The target is a pyrroline-5-carboxylate reductase catalytic N-terminal domain-containing protein from Acetobacteraceae: MLSARSLDEAQQQAAQLGSLASAGTPEQASAFGDVVVLAVPYRAIPALGKQLSGVVKGKILLDPSNFYPSRDGAIAATAAHDAAGITTQHYFPGARVVRGFNSIDMSVLRTEAHRRPPLLAVPIAGDDPSAVRAVADLVRAAGFDPVITGDLASSIAFQPGGPGFEVKTDATRLKAVLARK

The starting design is a 68-residue minibinder: MSRRFRELEVSPNEGVPEAAREIAERLRRAEERGDYEEAGRSARALIIALALPRLKRIRFTFILPERS

Co-folded model of the target and the binder:
Amino acid sequence: MLSARSLDEAQQQAAQLGSLASAGTPEQASAFGDVVVLAVPYRAIPALGKQLSGVVKGKILLDPSNFYPSRDGAIAATAAHDAAGITTQHYFPGARVVRGFNSIDMSVLRTEAHRRPPLLAVPIAGDDPSAVRAVADLVRAAGFDPVITGDLASSIAFQPGGPGFEVKTDATRLKAVLARK
Amino acid sequence: MSRRFRELEVSPNEGVPEAAREIAERLRRAEERGDYEEAGRSARALIIALALPRLKRIRFTFILPERS
Repeated sequence: MLSARSLDEAQQQAAQLGSLASAGTPEQASAFGDVVVLAVPYRAIPALGKQLSGVVKGKILLDPSNFYPSRDGAIAATAAHDAAGITTQHYFPGARVVRGFNSIDMSVLRTEAHRRPPLLAVPIAGDDPSAVRAVADLVRAAGFDPVITGDLASSIAFQPGGPGFEVKTDATRLKAVLARK
Repeated sequence: MSRRFRELEVSPNEGVPEAAREIAERLRRAEERGDYEEAGRSARALIIALALPRLKRIRFTFILPERS
């Protein structure tokens, strides 16, 4: 069914990318530093911060997670109120946190990447301009149009409960949705 | 509780196929179990991983649950 089709498609894409891939140079890596992607349940963020916050200082920390109140407990309420990105930043002092890719659902993954323009918009936010630019480049590489909403706190507009959460539209209309608040 | 995390280090143009295959398998298993939250997480990680070869300058590390 859906999962079998998704796996086949992903494996075929991975093989194509492997044939097109070339190694980056050490200078390229040092120019941006490492990016760490937190692909974990939101409730795991405090424990992960204890284990990794020292290791990820100075690095870009891409947080595509979403809180889920019935599963994540009290931290979900904190994230809903303060912005999930701010809550993540609390547990990773010194990391350059960017919220991005959290506002994409399954239907987008199969049909919308690299679509005929206008591209589907993906909102991103962060406090460090160079980290936000790096993630914007990643969003473009993934076949979407990045919409920078502002500082990390502005990510509240596109987290669960926000007016921009998983809104499937182009950049012009997404900006209009976010402006109506 | 104790957190068990899988770290997938992806250098430009070296680890993308392996990372994408592992993440896609996690997506498949999550869908089979009806774990839509984990399926969503895996799907978002997968689209990030599949974009990496176009960047050429950034090394990525994916932090994934060891088991759901």

The site centres on a target strand, V35 to L38, which pairs backbone to backbone with the binder's second strand. On one side, target V40, L48 and L52 meet that binder strand and the binder's N-terminal loop. On the other, the binder's second helix lies across target F101, M106, L109, L138 and A141, with target R71 near its start. All structures and outcomes here come from computation, and none has been measured. Each variant is made from the best design so far, the incumbent, and compared with it.

The first variant combines I47->M and R59->V. Binder I47, in the second helix, touches target F101 and L109, while loop residue R59 forms a salt bridge with target D34. The variant is predicted to bind worse. In a shifted pose, methionine trades target F101 for A142 and F144, and valine keeps a backbone bond to target V35 but loses the bridge. Either edit could be responsible.

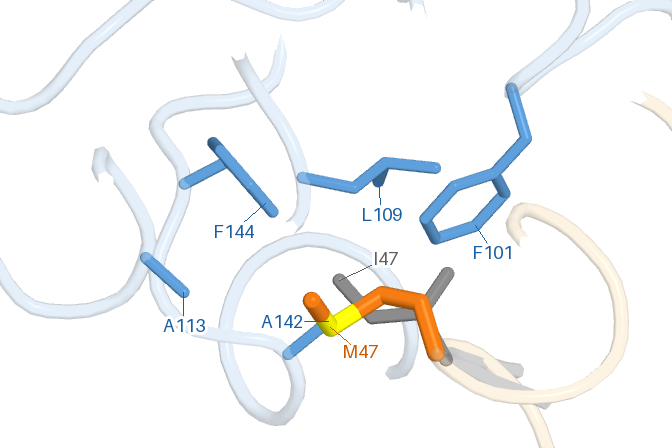
I47->M beside target F101, L109, A142 and F144, with the old side chain gray, the new one orange and target residues blue. These views use one predicted model apiece and draw its polar contacts as dashes; only those that persist from model to model count as bonds in the text.

Next come A43->L and I63->V. Binder A43 faces target M106 and L109 from the second helix, and I63 reaches target V36, L38, L48 and L52 from the second strand. This pair ranks lower. Leucine adds target R110, but valine gives up target V36, so the shorter strand residue may fill its hydrophobic patch less well.

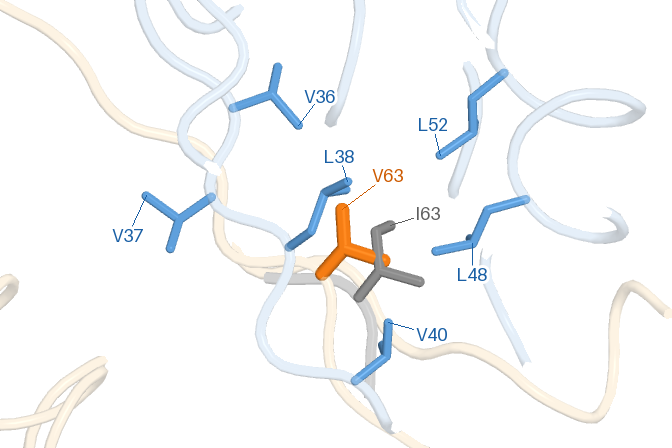
I63->V among target V36, L38, L48 and L52.

E25->D alters a first-helix residue with no steady target contact, and R41->W replaces an arginine lying on target V40 and P41, near the like charge of target R71. The edits are predicted to be tolerated, without displacing the incumbent. Tryptophan adds target A39 and removes the charge, yet these apparent gains bring no net benefit.

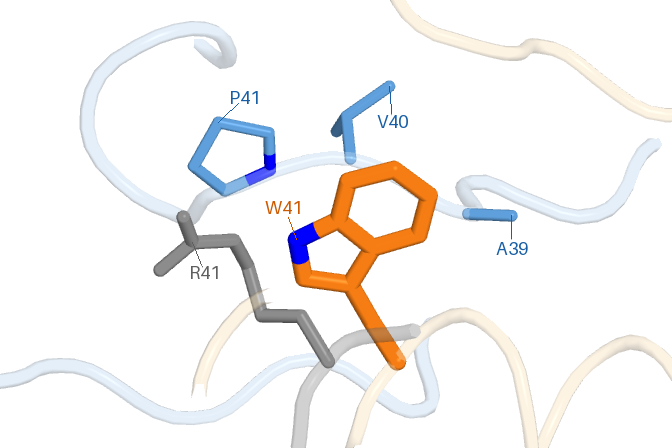
R41->W beside target A39, V40 and P41.

In the variant with L46->W and P65->S, the old leucine has no lasting partner, and the loop proline rests on target V40. The ranking is about level, so neither edit is kept. Tryptophan finds no partner either, and serine only grazes target A39 to P41, suggesting that the proline contact contributes little.

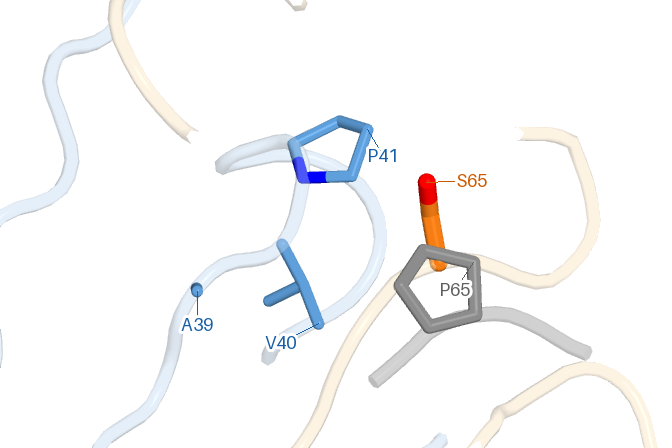
P65->S near target A39, V40 and P41.

E7->Q, in the first strand, comes with E31->D, in the first helix. The two glutamates only brush target L52 and M106, respectively. The variant is predicted to bind better and becomes the incumbent. Both new residues remain marginal, but the pose shifts, bringing binder R41 onto target A39 and binder R44 onto target I104. The benefit may be indirect, since the edited residues' own contacts do not explain it.

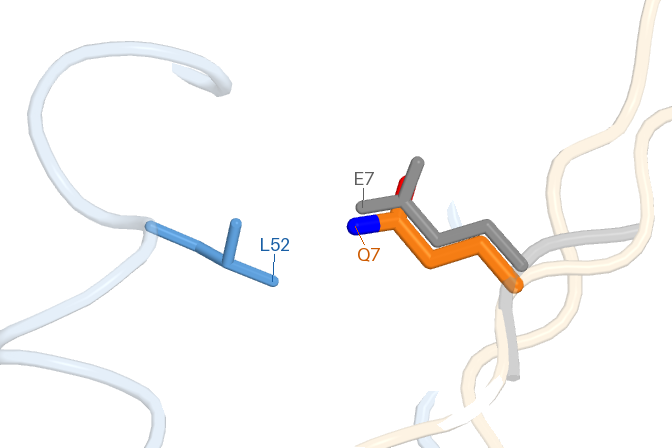
E7->Q next to target L52.

R41->I and R44->N both alter the second helix. Binder R41 covers target A39 to P41, while R44 touches target N102 and I104 and hydrogen-bonds to the backbone of target P64. Together the edits are predicted to be severely damaging. Isoleucine contacts target A39, V40, P64 and S65, and asparagine bonds to the target backbone at P64 and F101. Contacts persist, so the loss may involve arginine's reach or charge.

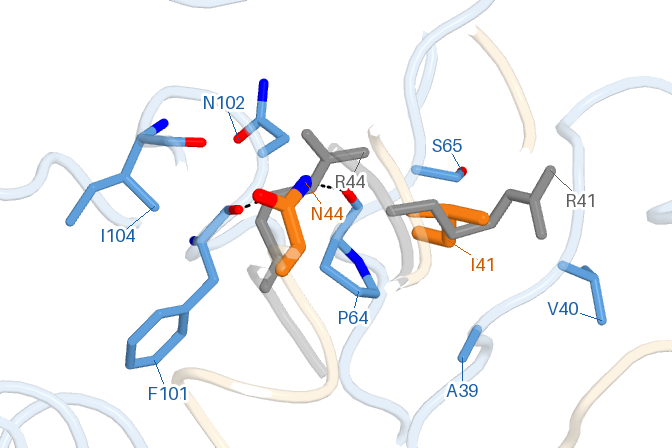
R44->N and R41->I among target A39, V40, P64, F101 and I104.

The next pair is F5->H and R41->P. Binder F5, in the N-terminal loop, lies against target V40, A44 and L48, and R41 against target A39 to P41. The result ranks lower. Histidine keeps the same neighbours, while proline loses target P41. A more polar ring may suit this greasy patch less, and proline may strain the helix.

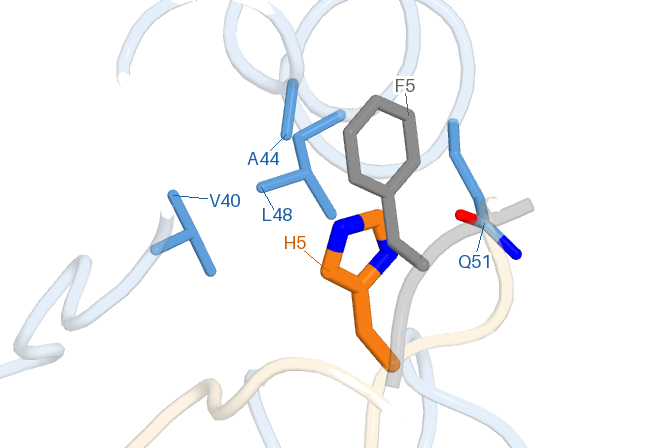
F5->H beside target V40, A44, L48 and Q51.

I63->L and L64->V change neighbours in the second strand. In the incumbent, I63 contacts target V36, L48 and L52, whereas L64 skims target A39 and V40. The variant is predicted to bind far worse. Valine stays peripheral, and the new leucine retains its backbone bonds but loses both target leucines. Side-chain shape therefore seems to matter even when size and hydrophobicity are conserved.

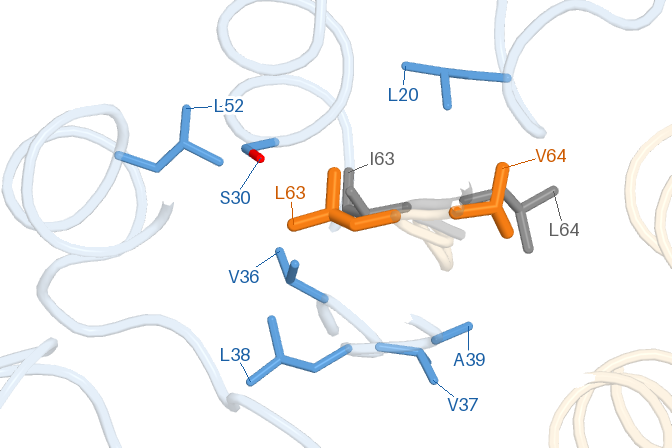
I63->L and L64->V with target V36 to A39 and L52, the old binder overlaid on the new pose.

R3->E reverses a loop charge beside target A47, and I47->V shortens a side chain touching target F101, I104 and L109. The ranking hardly moves, and the incumbent stays. Glutamate preserves a bond from its own backbone to target Q51, while valine keeps only target L109. Broad packing at binder position 47 appears dispensable.

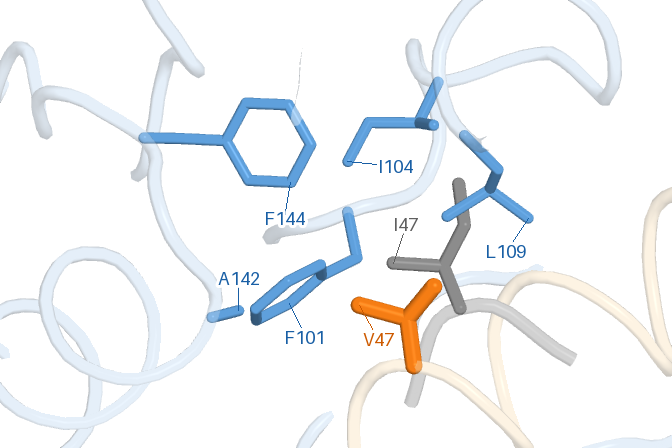
I47->V near target F101, I104 and L109.

Now I47->T is paired with A49->N. The isoleucine again starts against target F101, I104 and L109, and the alanine has no stable target contact. The edits are predicted to be advantageous, and both are carried forward. Threonine touches only target L109, and asparagine has no steady partner. Elsewhere, binder A39 gains target M106 and binder R44 gains target L109. The helix may settle better, though valine's similar contact brought no gain, so size alone is an unlikely explanation.

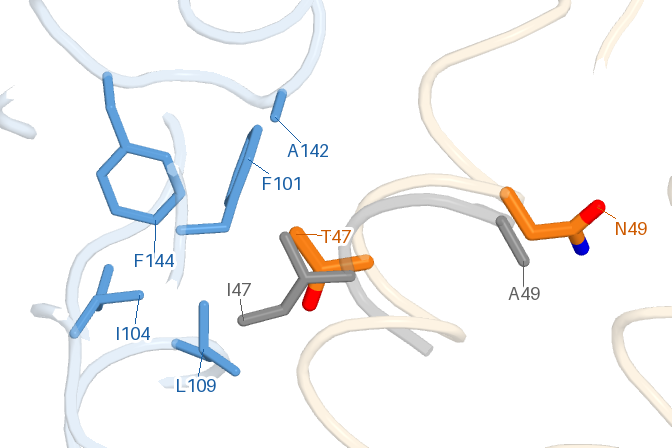
I47->T and A49->N with target F101, I104, L109, A142 and F144.

F5->Y and I58->R affect separate loops, where F5 meets target V40, A44 and L48 and I58 meets target V35. This variant ranks higher and takes over as incumbent. Tyrosine lies on target L48, Q51 and L52, and arginine on target A134. Binder Q7 and R59 gain bonds to the target backbone at A31 and S30, respectively, although R59 loses its salt bridge. A closer fit along this stretch may explain the gain, which cannot be assigned to either edit alone.

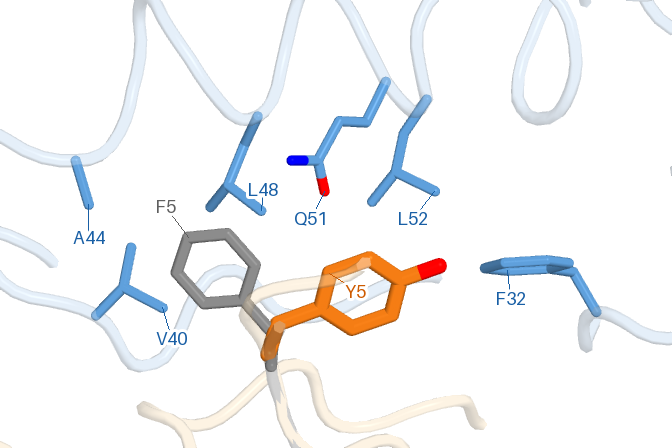
F5->Y among target V40, A44, L48, Q51 and L52.

F60->L and T61->V sit in the paired strand. Binder F60 touches target V35 and L138, and T61 touches target F32 and V36 while bonding to the backbone of target G33. Predicted binding is about unchanged, and the edits are dropped. Leucine retains only target V35, and valine only its backbone bonds to target V35 and V37. Strand pairing may count for more here than the side chains.

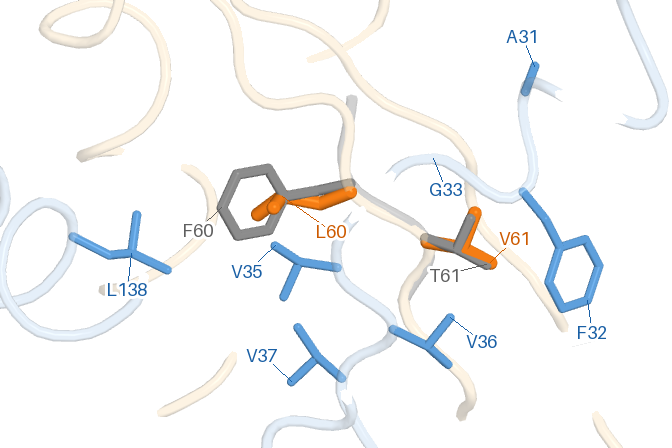
T61->V and F60->L along target F32, G33, V35 to V37 and L138.

With L27->F and A43->T, both old residues face target M106, the leucine only faintly. The combination is predicted to be tolerated and leaves the incumbent in place. Phenylalanine remains at the fringe. Threonine adds target L109 and R110 as binder T47 loses target L109, so the changes may offset each other.

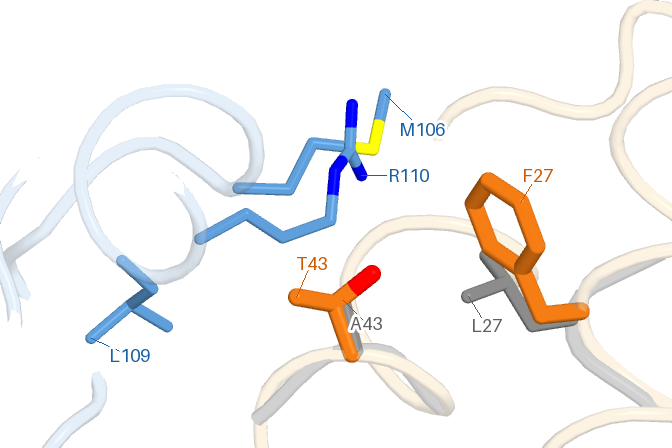
A43->T and L27->F facing target M106, L109 and R110.

Y5->R replaces the ring on target L48, Q51 and L52, and R59->I replaces a residue that hydrogen-bonds to target S30, F32, D34 and V35. The variant ranks far lower. In the altered pose, the new arginine has no steady contact and isoleucine scarcely reaches the target. Losing both aromatic packing and a polar network probably accounts for the fall.

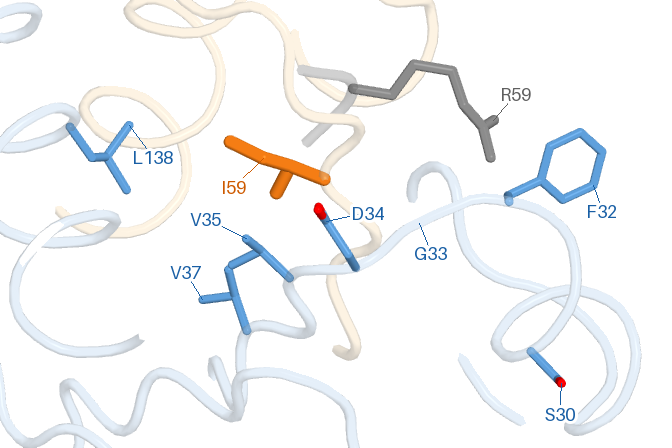
R59->I beside target S30, F32, G33, D34 and V35.

R4->Q and Y5->L are confined to the N-terminal loop, where R4 brushes target Q51 and Y5 covers target L48, Q51 and L52. They are predicted to be highly damaging. Neither new residue holds a contact, and binder Q7 loses target A31 and F32 as the pose moves. Because R4 was marginal, the missing ring is the likelier cause.

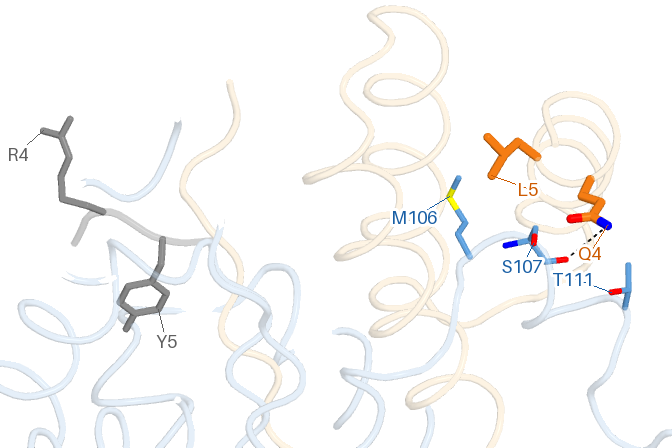
Y5->L and R4->Q with target M106, S107 and T111, the old binder overlaid on the new pose.

E9->K and I63->M change one residue in each strand. Binder E9 bonds to the backbone of target G33, and I63 sits among target V36, L38, L48 and L52. This design is predicted to bind worse. Lysine exchanges the bond for contact with target A29 and F32. Methionine maintains strand pairing but packs only against target L52, again suggesting that isoleucine fits this patch better.

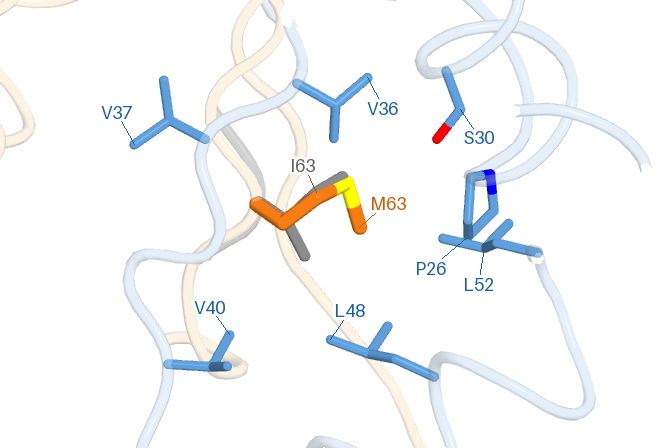
I63->M with target V36, V37, L48 and L52, the old binder overlaid on the new pose.

E37->D shortens a second-helix residue touching target R71, while T47->I restores the original side chain where threonine meets target L109. The pair ranks much lower. Aspartate gains target Y68 and a salt bridge to target R71, and isoleucine still meets L109, so local contacts do not explain the result. The cost may lie in the shifted pose, which pulls binder Y5 off target Q51 and L52.

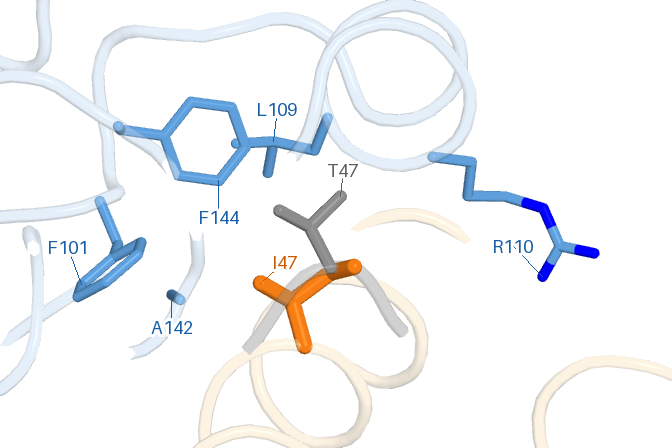
T47->I near target F101, L109, R110, A142 and F144.

R44->I and L55->E lie along the second helix, with R44 against target F101 and L109 and L55 against target D137, L138 and A141. The variant is predicted to bind much worse. Isoleucine keeps both partners and adds target P64, but glutamate loses all steady contact. A negative charge probably fits poorly on a hydrophobic patch beside target D137, though removing the arginine may also contribute.

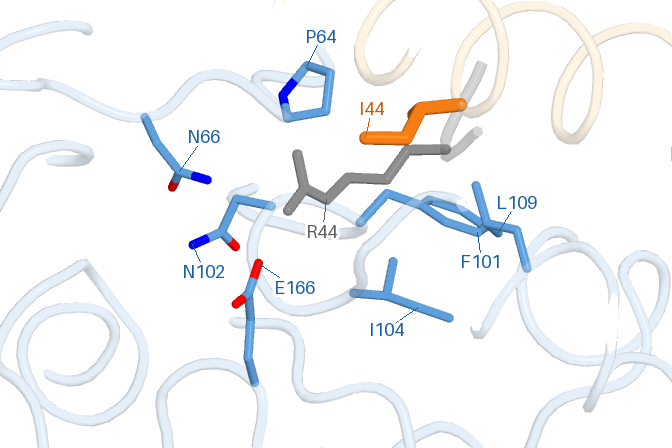
R44->I among target P64, F101, N102, I104 and L109.

The best design overall carries F5->Y, E7->Q, E31->D, I47->T, A49->N and I58->R. Its interface is modelled with confidence, and it is predicted to bind far better than the start: MSRRYRQLEVSPNEGVPEAAREIAERLRRADERGDYEEAGRSARALTINLALPRLKRRRFTFILPERS

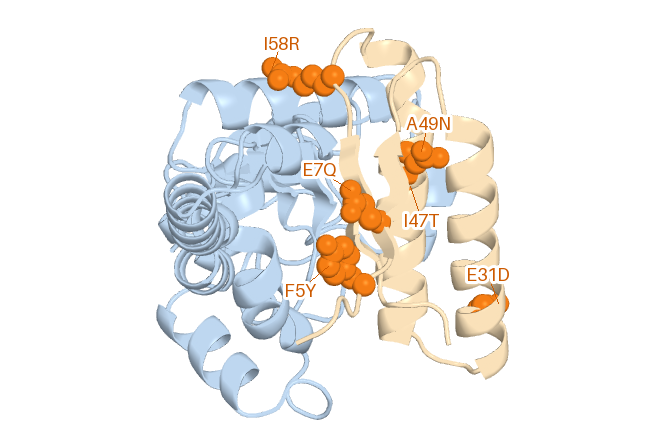
The final complex, with the target pale blue, the binder pale orange and side chains that differ from the start as orange spheres.

The predictions favor a binder that pairs its residues 59 to 63 with the target strand and covers the hydrophobic surface on both sides. Since edits always come in pairs, preferences at single positions remain inferences. Near target L48 and L52, they point to tyrosine or phenylalanine at binder position 5 and isoleucine at 63. Arginine is favored at binder 59, apparently more for hydrogen bonding than for a salt bridge, and arginine at 58 accompanies the tyrosine.

Along the binder's second helix, the favored pattern is a long arginine at 44, a small threonine at 47 together with asparagine at 49, and nonpolar I48, A51 and L55 facing the patch around target L138 and A141. Binder positions 46, 60, 61 and 65 appear to allow some latitude. The predictions argue against histidine or a non-aromatic residue at 5, even conservative replacements at 63, small or aliphatic substitutes for the arginines at 44 and 59, proline at 41, and an acid at 55.